# Reading mutations in a minibinder against a Rap1a domain protein

The target was a Rap1a immunity protein domain-containing protein from Yersiniaceae.

Target sequence, possibly a single domain: MIKQVSFLAALLFSSMANAGFYSGSGLLAESGGYVKNKSGEATVAEALNGGMFMGYVAGVFDTYSMQGNRNICPAAGMSIGVAADAVMQYLNEHPEQLHYSAPSVIMLALSAAYPCVRH

Starting minibinder: SIKRVMENLIELLEDLIEEYRRAKAAGASKDALNQIRSSIQLVLPLLAEVFDMAKDLGVDLSEELVETSERTIRESREFLAATAQ

Here is the predicted structure of the unmutated complex.
């Protein structure tokens, strides 16, 4: 009895080890609503997920900027829509990364789309 | 590339720790020091996960980069433990 309770508690703690609220797969699922929003075909649930997708990408990027970000150097004309498109494309191209945290995958996605040039 | 992201995160962590030390020596407020510490707390897990990802995906990491990554993660964790209130 005691060993079984301790084992279950350890399993629950390991599931809480993620670096954020979303995995890459959760973020990708929300990106479908983003596509539907752009076409004007979204249901209410799809519109909410699309807004959550865009807002999450923007929030993660802003958080990185507050920390002295050195990996993502936006070009003139970058908008949240262009950034969201880049993240969505990256998620679709890298299914092997989807079980990692969404903030880590967003870092990799935006750094690939907007690399910093060293001086 | 994942390698470049790791290198830049290592440099950021090193610079944040040095910024904390300089600010403390200059008599910065507790709130200013805690803000720098909070940035370290956010960046460290990102480096650790990107490092794990690189190893899992078989990215060709030099021995030097592996050693530096492991050292930076360990030292950053020790720094956070030593500066906890």
């Amino acid at each position: 009895m005691i060993k079984q309770v301790s084992f279950l508690a350890a399993l629950l703690f390991s599931s809480m080890a993620n670096a954020g609220f979303y995995s890459g797969s959760g973020l990708l699922a929300e990106s479908g609503g983003y596509v539907k929003n752009k076409s004007g075909e979204a249901t209410v649930a799809e519109a909410l997920n699309g807004g959550m997708f865009m807002g999450y990408v923007a929030g993660v990027f802003d958080t990185y900027s507050m920390q002295g970000n050195r990996n993502i150097c936006p070009a003139a004309g970058m908008s949240i829509g262009v950034a969201a498109d880049a993240v969505m494309q990256y998620l679709n191209e890298h299914p092997e990364q989807l079980h990692y945290s969404a903030p880590s995958v967003i870092m990799l996605a935006l750094s690939a789309a907007y690399p910093c040039v060293r001086h | 590339s994942i390698k470049r992201v790791m290198e830049n995160l290592i440099e950021l962590l090193e610079d944040l720790i040095e910024e904390y030390r300089r600010a403390k020596a200059a008599g910065a407020s507790k709130d200013a020091l805690n803000q720098i510490r909070s940035s370290i707390q956010l960046v460290l897990p990102l480096l650790a996960e990107v490092f794990d990802m690189a190893k899992d995906l078989g990215v060709d990491l030099s021995e030097e980069l592996v050693e530096t990554s492991e050292r930076t993660i360990r030292e950053s964790r020790e720094f956070l433990a030593a500066t906890a209130q």

All structures and binding outcomes described here were computed, not measured.

## Trial 1: E11→A and E49→G

Together, E11→A in the binder's first helix and E49→G in its second greatly reduced predicted binding. E11 had only grazed target R70 and R118, whereas E49 had rested against target Y100 and hydrogen-bonded to S101 and S104. The variant could not be placed reliably. Losing the E49 bonds was the likelier cause, although the mutations were not separated.

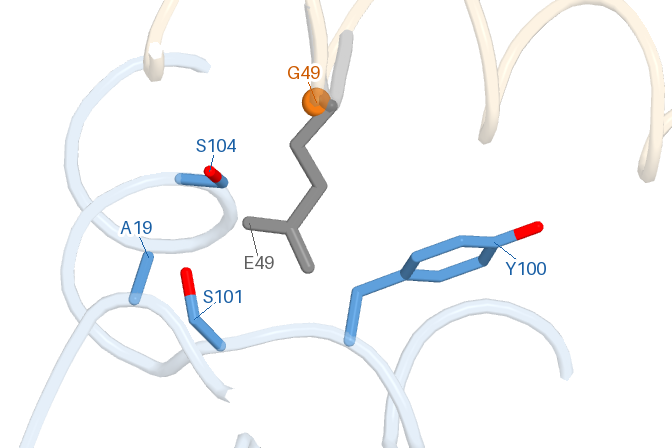
E49→G overlaid on the parent's pose, with the old side chain gray, the new residue orange, and target A19, Y100, S101 and S104 blue. The close-ups each come from a single predicted structure, whose polar contacts are dashed; the description keeps to bonds found in a majority of the models.

## Trial 2: V5→I

V5→I, in helix 1, ranked worse than the parent, still the starting design. Valine had nestled against target N71 and L108, while isoleucine left the binding mode uncertain. Isoleucine is only one carbon larger, which suggested a site with little spare room.

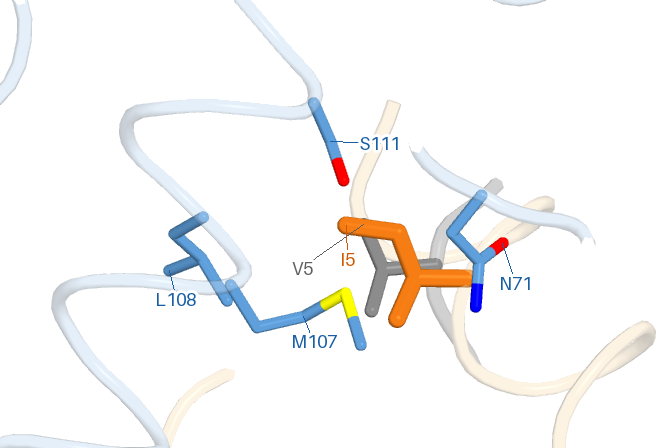
V5→I beside target N71, M107, L108 and S111.

## Trial 3: N8→F

The calculation strongly disfavored N8→F in helix 1. The asparagine had hydrogen-bonded to a target loop, at the R70 backbone and at N71. No dependable complex emerged with phenylalanine, whose ring cannot make those bonds and may also have crowded the loop.

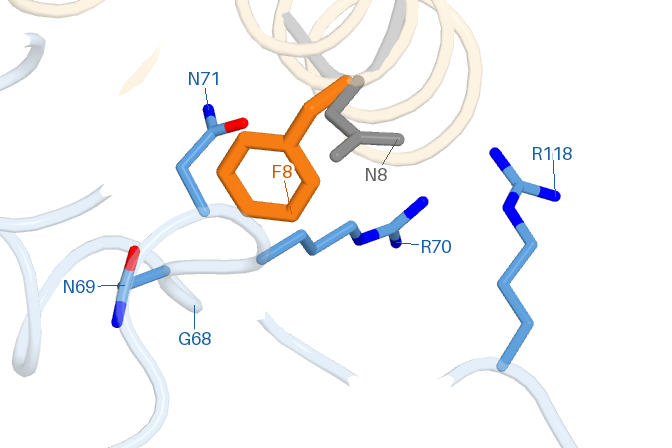
N8→F overlaid on the parent's pose, with target G68, N69, R70, N71 and R118.

## Trial 4: L9→T

L9→T, in helix 1, improved predicted binding, and the variant became the parent. Leucine had scarcely engaged target N71, but threonine hydrogen-bonded to it. A small polar side chain apparently suited this loop amide well enough to outweigh the loss of packing between binder N8 and the same residue.

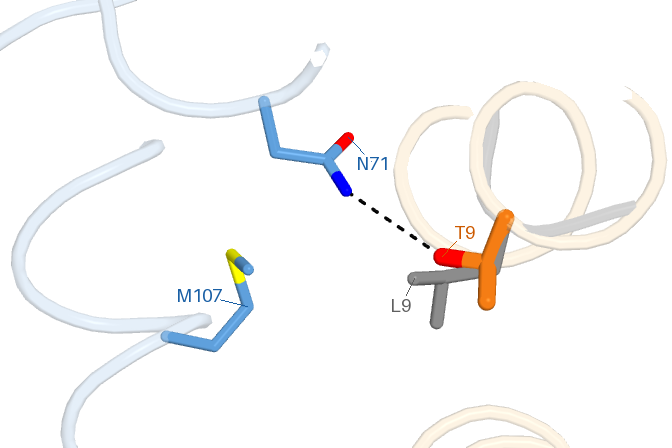
L9→T beside target N71 and M107.

## Trial 5: M53→Y and L57→N

The helix 2 pair M53→Y and L57→N ranked far worse. M53 had lain across target Q97, Y100 and L108, and L57 against target E96. The new contacts could not be assigned with confidence. A rigid ring may have fitted poorly where flexible methionine had sat, but the asparagine could also have contributed.

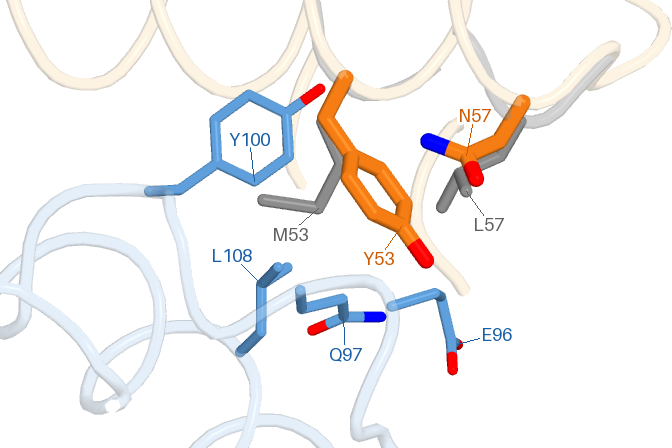
M53→Y and L57→N overlaid on the parent's pose, with target E96, Q97, Y100 and L108.

## Trial 6: E49→V and M53→R

Predicted binding was sharply reduced by E49→V with M53→R, both in helix 2. Valine could not reproduce the glutamate's hydrogen bonds to target S101 and S104, and arginine brought a charge to a position that had touched the nonpolar target L108. Either could explain why the variant found no convincing placement.

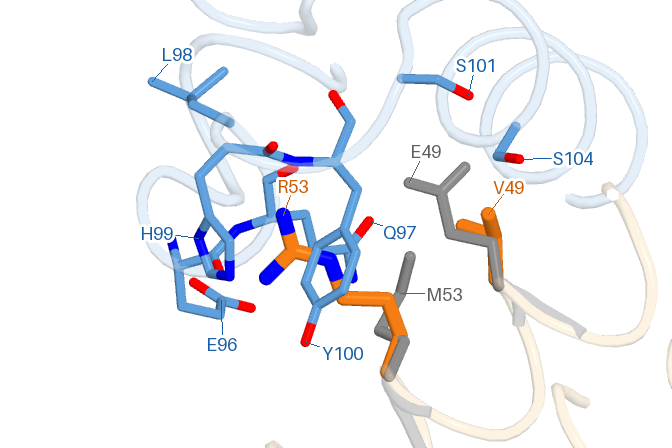
E49→V and M53→R overlaid on the parent's pose, with target residues including Q97, Y100, S101 and S104.

## Trial 7: V5→L

V5→L was computed to be highly unfavorable. Valine's fit against target N71 and L108 gave way to an ill-defined complex. Leucine and isoleucine both preserved hydrophobicity and both ranked worse, so size and shape probably mattered at this helix 1 position.

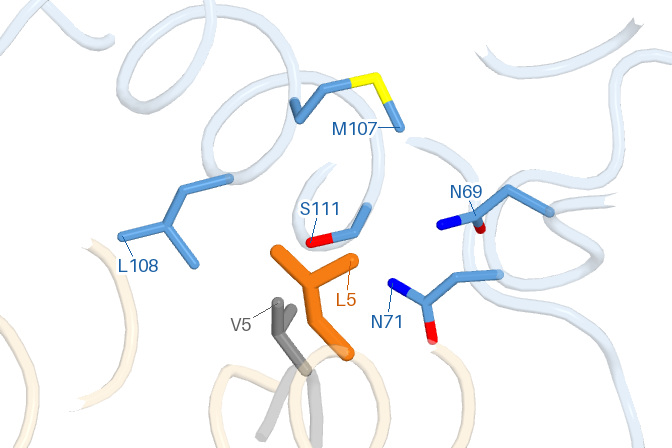
V5→L among target N69, N71, M107, L108 and S111.

## Trial 8: L16→K and D52→Q

The calculation favored L16→K in helix 1 with D52→Q in helix 2, and both were carried forward. Before and after, position 16 merely brushed target Q67, and position 52 target Y100. The pair made the binder's net charge more positive, but the contacts did not explain the gain.

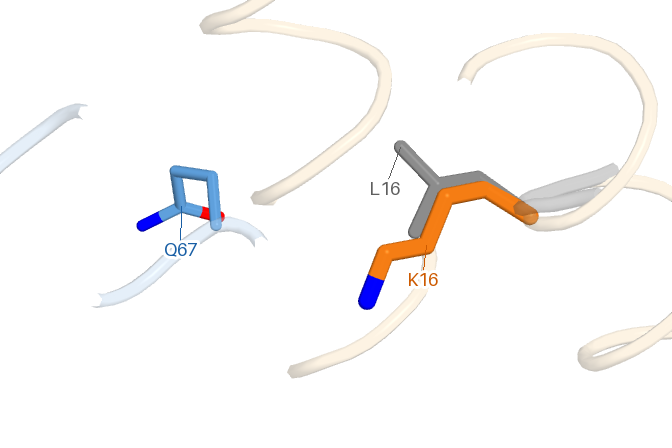
L16→K near target Q67.

## Trial 9: E49→T

On its own, E49→T ranked far worse than the new parent. Threonine still touched target Y100 and S104, but the hydrogen bonds to S104 and to the side chain and backbone of S101 disappeared, probably for lack of reach and a carboxylate. Binder D15 also lost its packing with target R70. A new hydrogen bond from the binder's L42 backbone to target Y64, and contact between binder V50 and target L108, did not compensate.

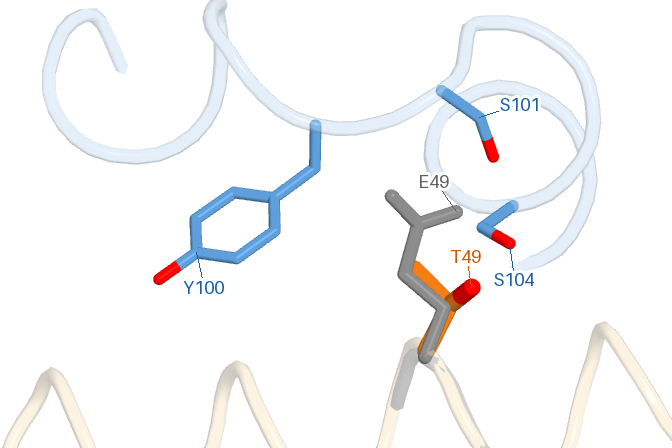
E49→T facing target Y100, S101 and S104.

## Trial 10: E49→P

E49→P greatly reduced predicted binding. Proline touched target S101 but made none of the glutamate's hydrogen bonds, and it also tends to distort helices. The binder's L46 backbone gained a hydrogen bond to target S104, while binder D15 again lost packing with target R70. Every replacement so far pointed to a need for glutamate's polar contacts.

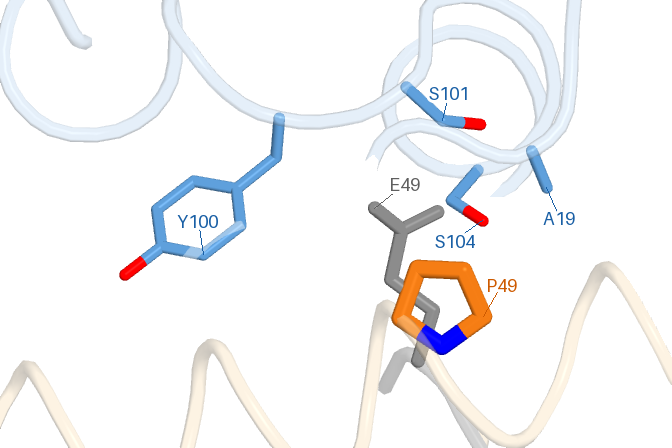
E49→P with target A19, Y100, S101 and S104.

## Trial 11: D56→L

D56→L, in helix 2, was strongly disfavored by the calculation. Aspartate had leaned on target Y100 and hydrogen-bonded to it, whereas leucine only skimmed it. Target L108 also lost contact with binder I2 and gained it with V50. The missing bond, this rearrangement, or both may have been responsible.

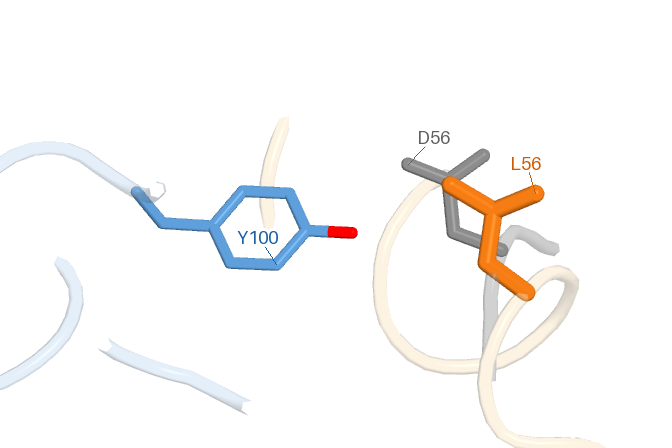
D56→L next to target Y100.

## Trial 12: K16→L and L44→I

Combining the helix 1 reversion K16→L with L44→I in helix 2 reduced predicted binding. Lysine's faint contact with target Q67 vanished, and position 44 had no consistent target partner in either form. The result was compatible with a benefit from lysine in trial 8, but neither trial isolated it, and the contacts offered little explanation.

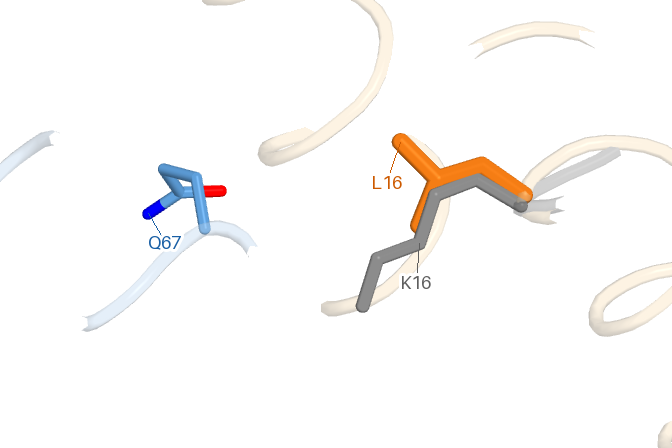
K16→L near target Q67.

## Trial 13: I2→M and V43→N

I2→M in helix 1 with V43→N in helix 2 ranked better and gave the next parent. Methionine kept isoleucine's contact with target L108 and extended to Q97. Position 43 exchanged packing against target Q67 for a hydrogen bond to the G68 backbone.

Elsewhere, binder L12 met target N69, binder V50 met target L108, and binder S39 moved its hydrogen bond to the backbone of target Q67. Methionine's reach and asparagine's amide were both plausible contributors, but their shares were unknown.

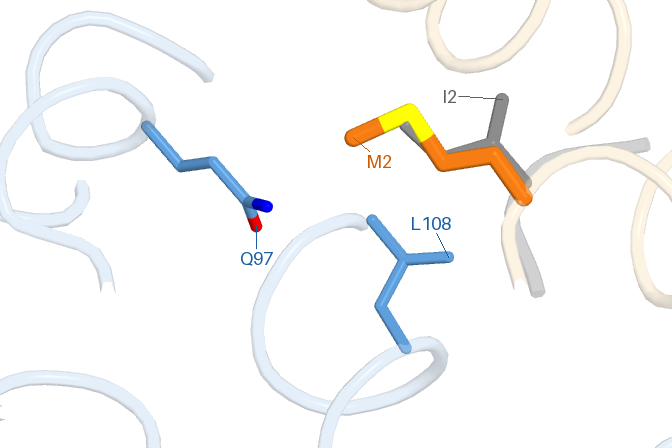
I2→M beside target Q97 and L108.

## Trial 14: R4→Q

Predicted binding was essentially unchanged by R4→Q in helix 1, so the parent stayed. Arginine had made only glancing contact with target N71, C116 and R118, and glutamine did likewise with N71 and R118. Removing a positive charge near R118 might have eased repulsion, but the position seemed too peripheral to matter.

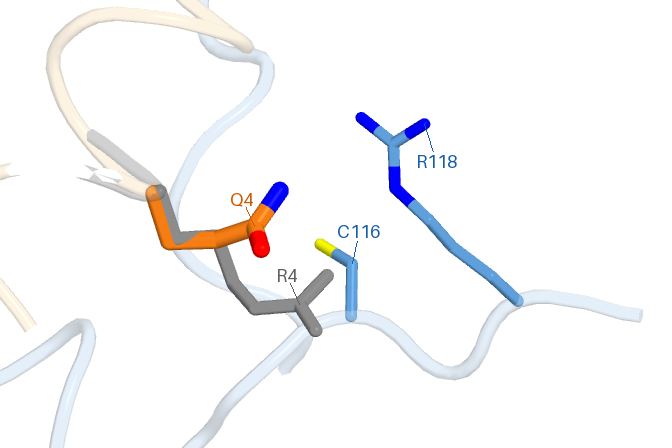
R4→Q near target C116 and R118.

## Trial 15: L46→F and D56→M

The helix 2 mutations L46→F and D56→M ranked about level with the parent and were not kept. Phenylalanine covered target Y64, S104 and M107, as leucine had. Methionine gave up the hydrogen bond to target Y100, yet the large penalty of trial 11 did not recur. Either phenylalanine compensated, or that bond mattered less than D56→L had suggested.

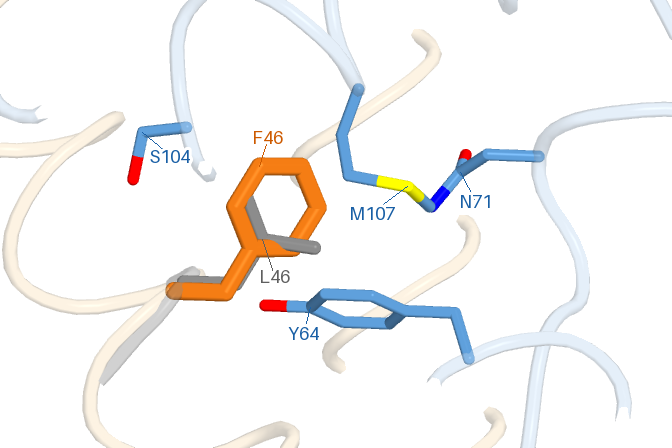
L46→F among target Y64, N71, S104 and M107.

## Trial 16: M2→I and S39→Q

M2→I in helix 1 with S39→Q in helix 2 was computed to be roughly neutral, leaving the parent in place. Isoleucine retained target L108 but lost Q97, and glutamine rested against target Q67 instead of bonding to its backbone. Methionine was thus dispensable in this combination, which hinted, without proof, that N43 had mattered in trial 13.

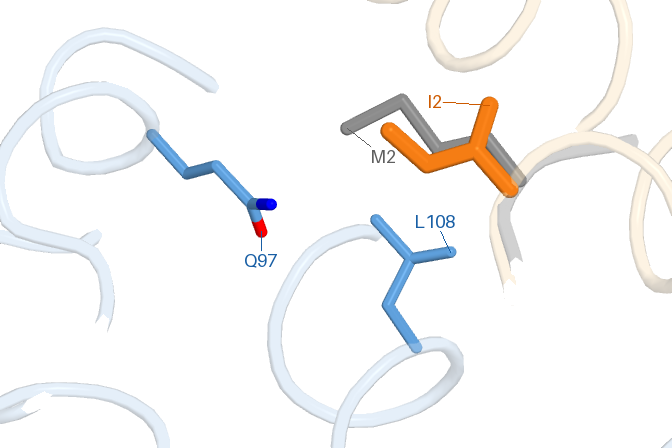
M2→I beside target Q97 and L108.

## Trial 17: R4→M and E11→L

The calculation neither favored nor disfavored R4→M with E11→L, and this helix 1 pair was not adopted. Position 4 stayed marginal, just reaching target N71. Position 11 traded a salt bridge with target R118 for packing against R70, and binder N8 lost its hydrogen bond to target N71. The new packing may have offset those losses, or they may have cost little.

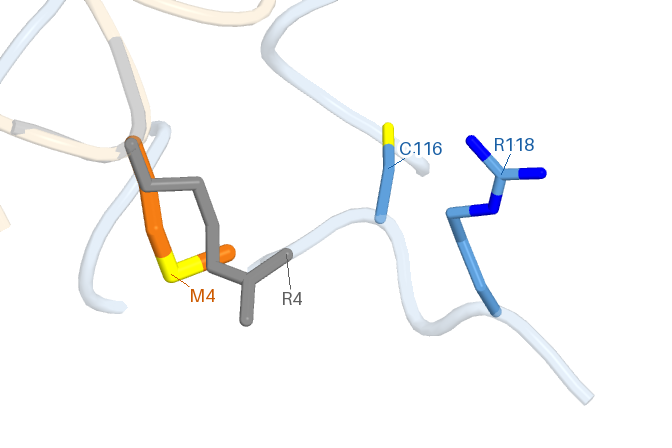
R4→M near target C116 and R118.

## Trial 18: M53→S

M53→S, in helix 2, was computed to be unfavorable. Serine maintained contact with target Y100 but no longer reached Q97 or L108, and binder D56 lost its packing with Y100. Reduced coverage, or a hydroxyl in partly nonpolar surroundings, could have accounted for the decline.

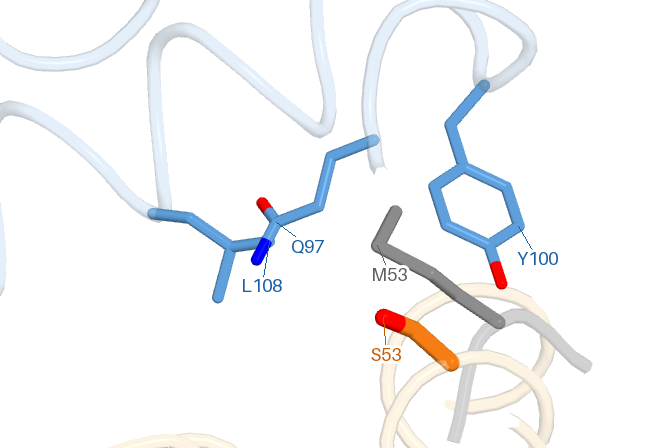
M53→S facing target Q97, Y100 and L108.

## Trial 19: M53→A and L57→A

With M53→A and L57→A, predicted binding was about unchanged, and the parent was retained. Like serine, A53 touched only target Y100, while A57 let go of target E96. Packing was also lost between binder M2 and target L108, and between binder D56 and Y100.

Lost coverage alone therefore seemed insufficient to explain the serine result. Alanine is nonpolar and favors helices more than serine does, which may have helped, although an effect of L57→A could not be excluded.

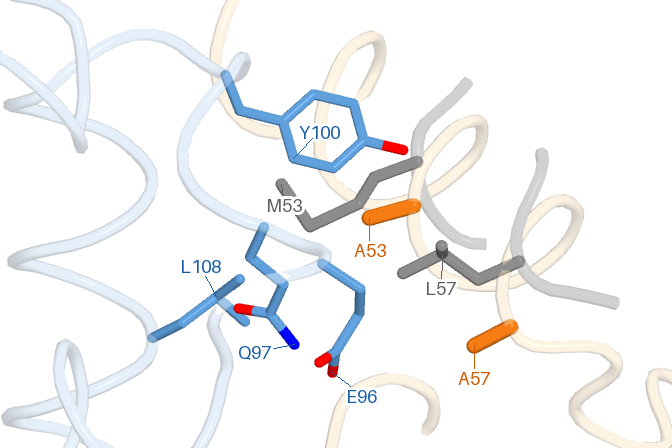
M53→A and L57→A with target E96, Q97, Y100 and L108.

## The final design

The best design came from trial 13 and ranked far better than the start. It carried I2→M, L9→T, L16→K, V43→N and D52→Q, and its interface was predicted with confidence.

Final sequence: SMKRVMENTIELLEDKIEEYRRAKAAGASKDALNQIRSSIQLNLPLLAEVFQMAKDLGVDLSEELVETSERTIRESREFLAATAQ

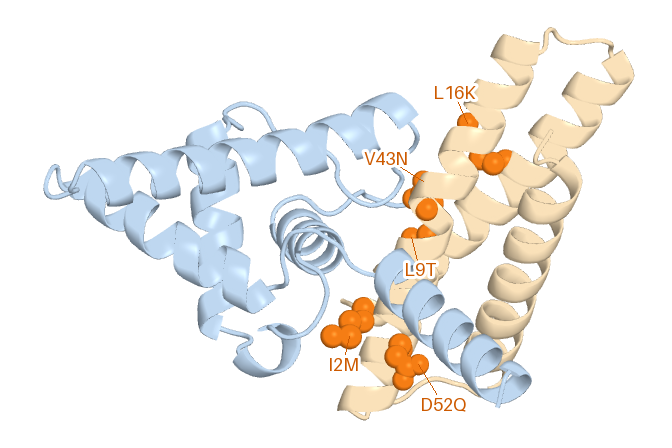
The final complex, with the target pale blue, the binder pale orange, and side chains that differ from the start as orange spheres.

## What the predictions favor

The clearest preference was for glutamate at binder position 49, lying against target Y100 and hydrogen-bonding to S101 and S104. Nearby, the predictions supported methionine at 53, with alanine tolerated alongside L57→A, and aspartate at 56, with methionine tolerated alongside L46→F. Hydrophobic side chains at binder 42, 46 and 50 covered the target's helical surface around Y64, M107 and L108.

Along the target's Q67 to N71 stretch, the predictions favored compact hydrogen-bonding side chains: binder N8, T9 and, introduced together with M2, N43. Valine suited position 5, against target N71 and L108. Binder K16 and Q52 were favored as a pair for unclear reasons, while positions 2, 4, 11, 39 and 57 tolerated change in some combinations.

The calculations argued against replacing binder E49, enlarging V5, or placing phenylalanine at 8, serine at 53 or leucine at 56. Tyrosine and arginine at 53 also warranted caution, although each was tested only alongside another mutation.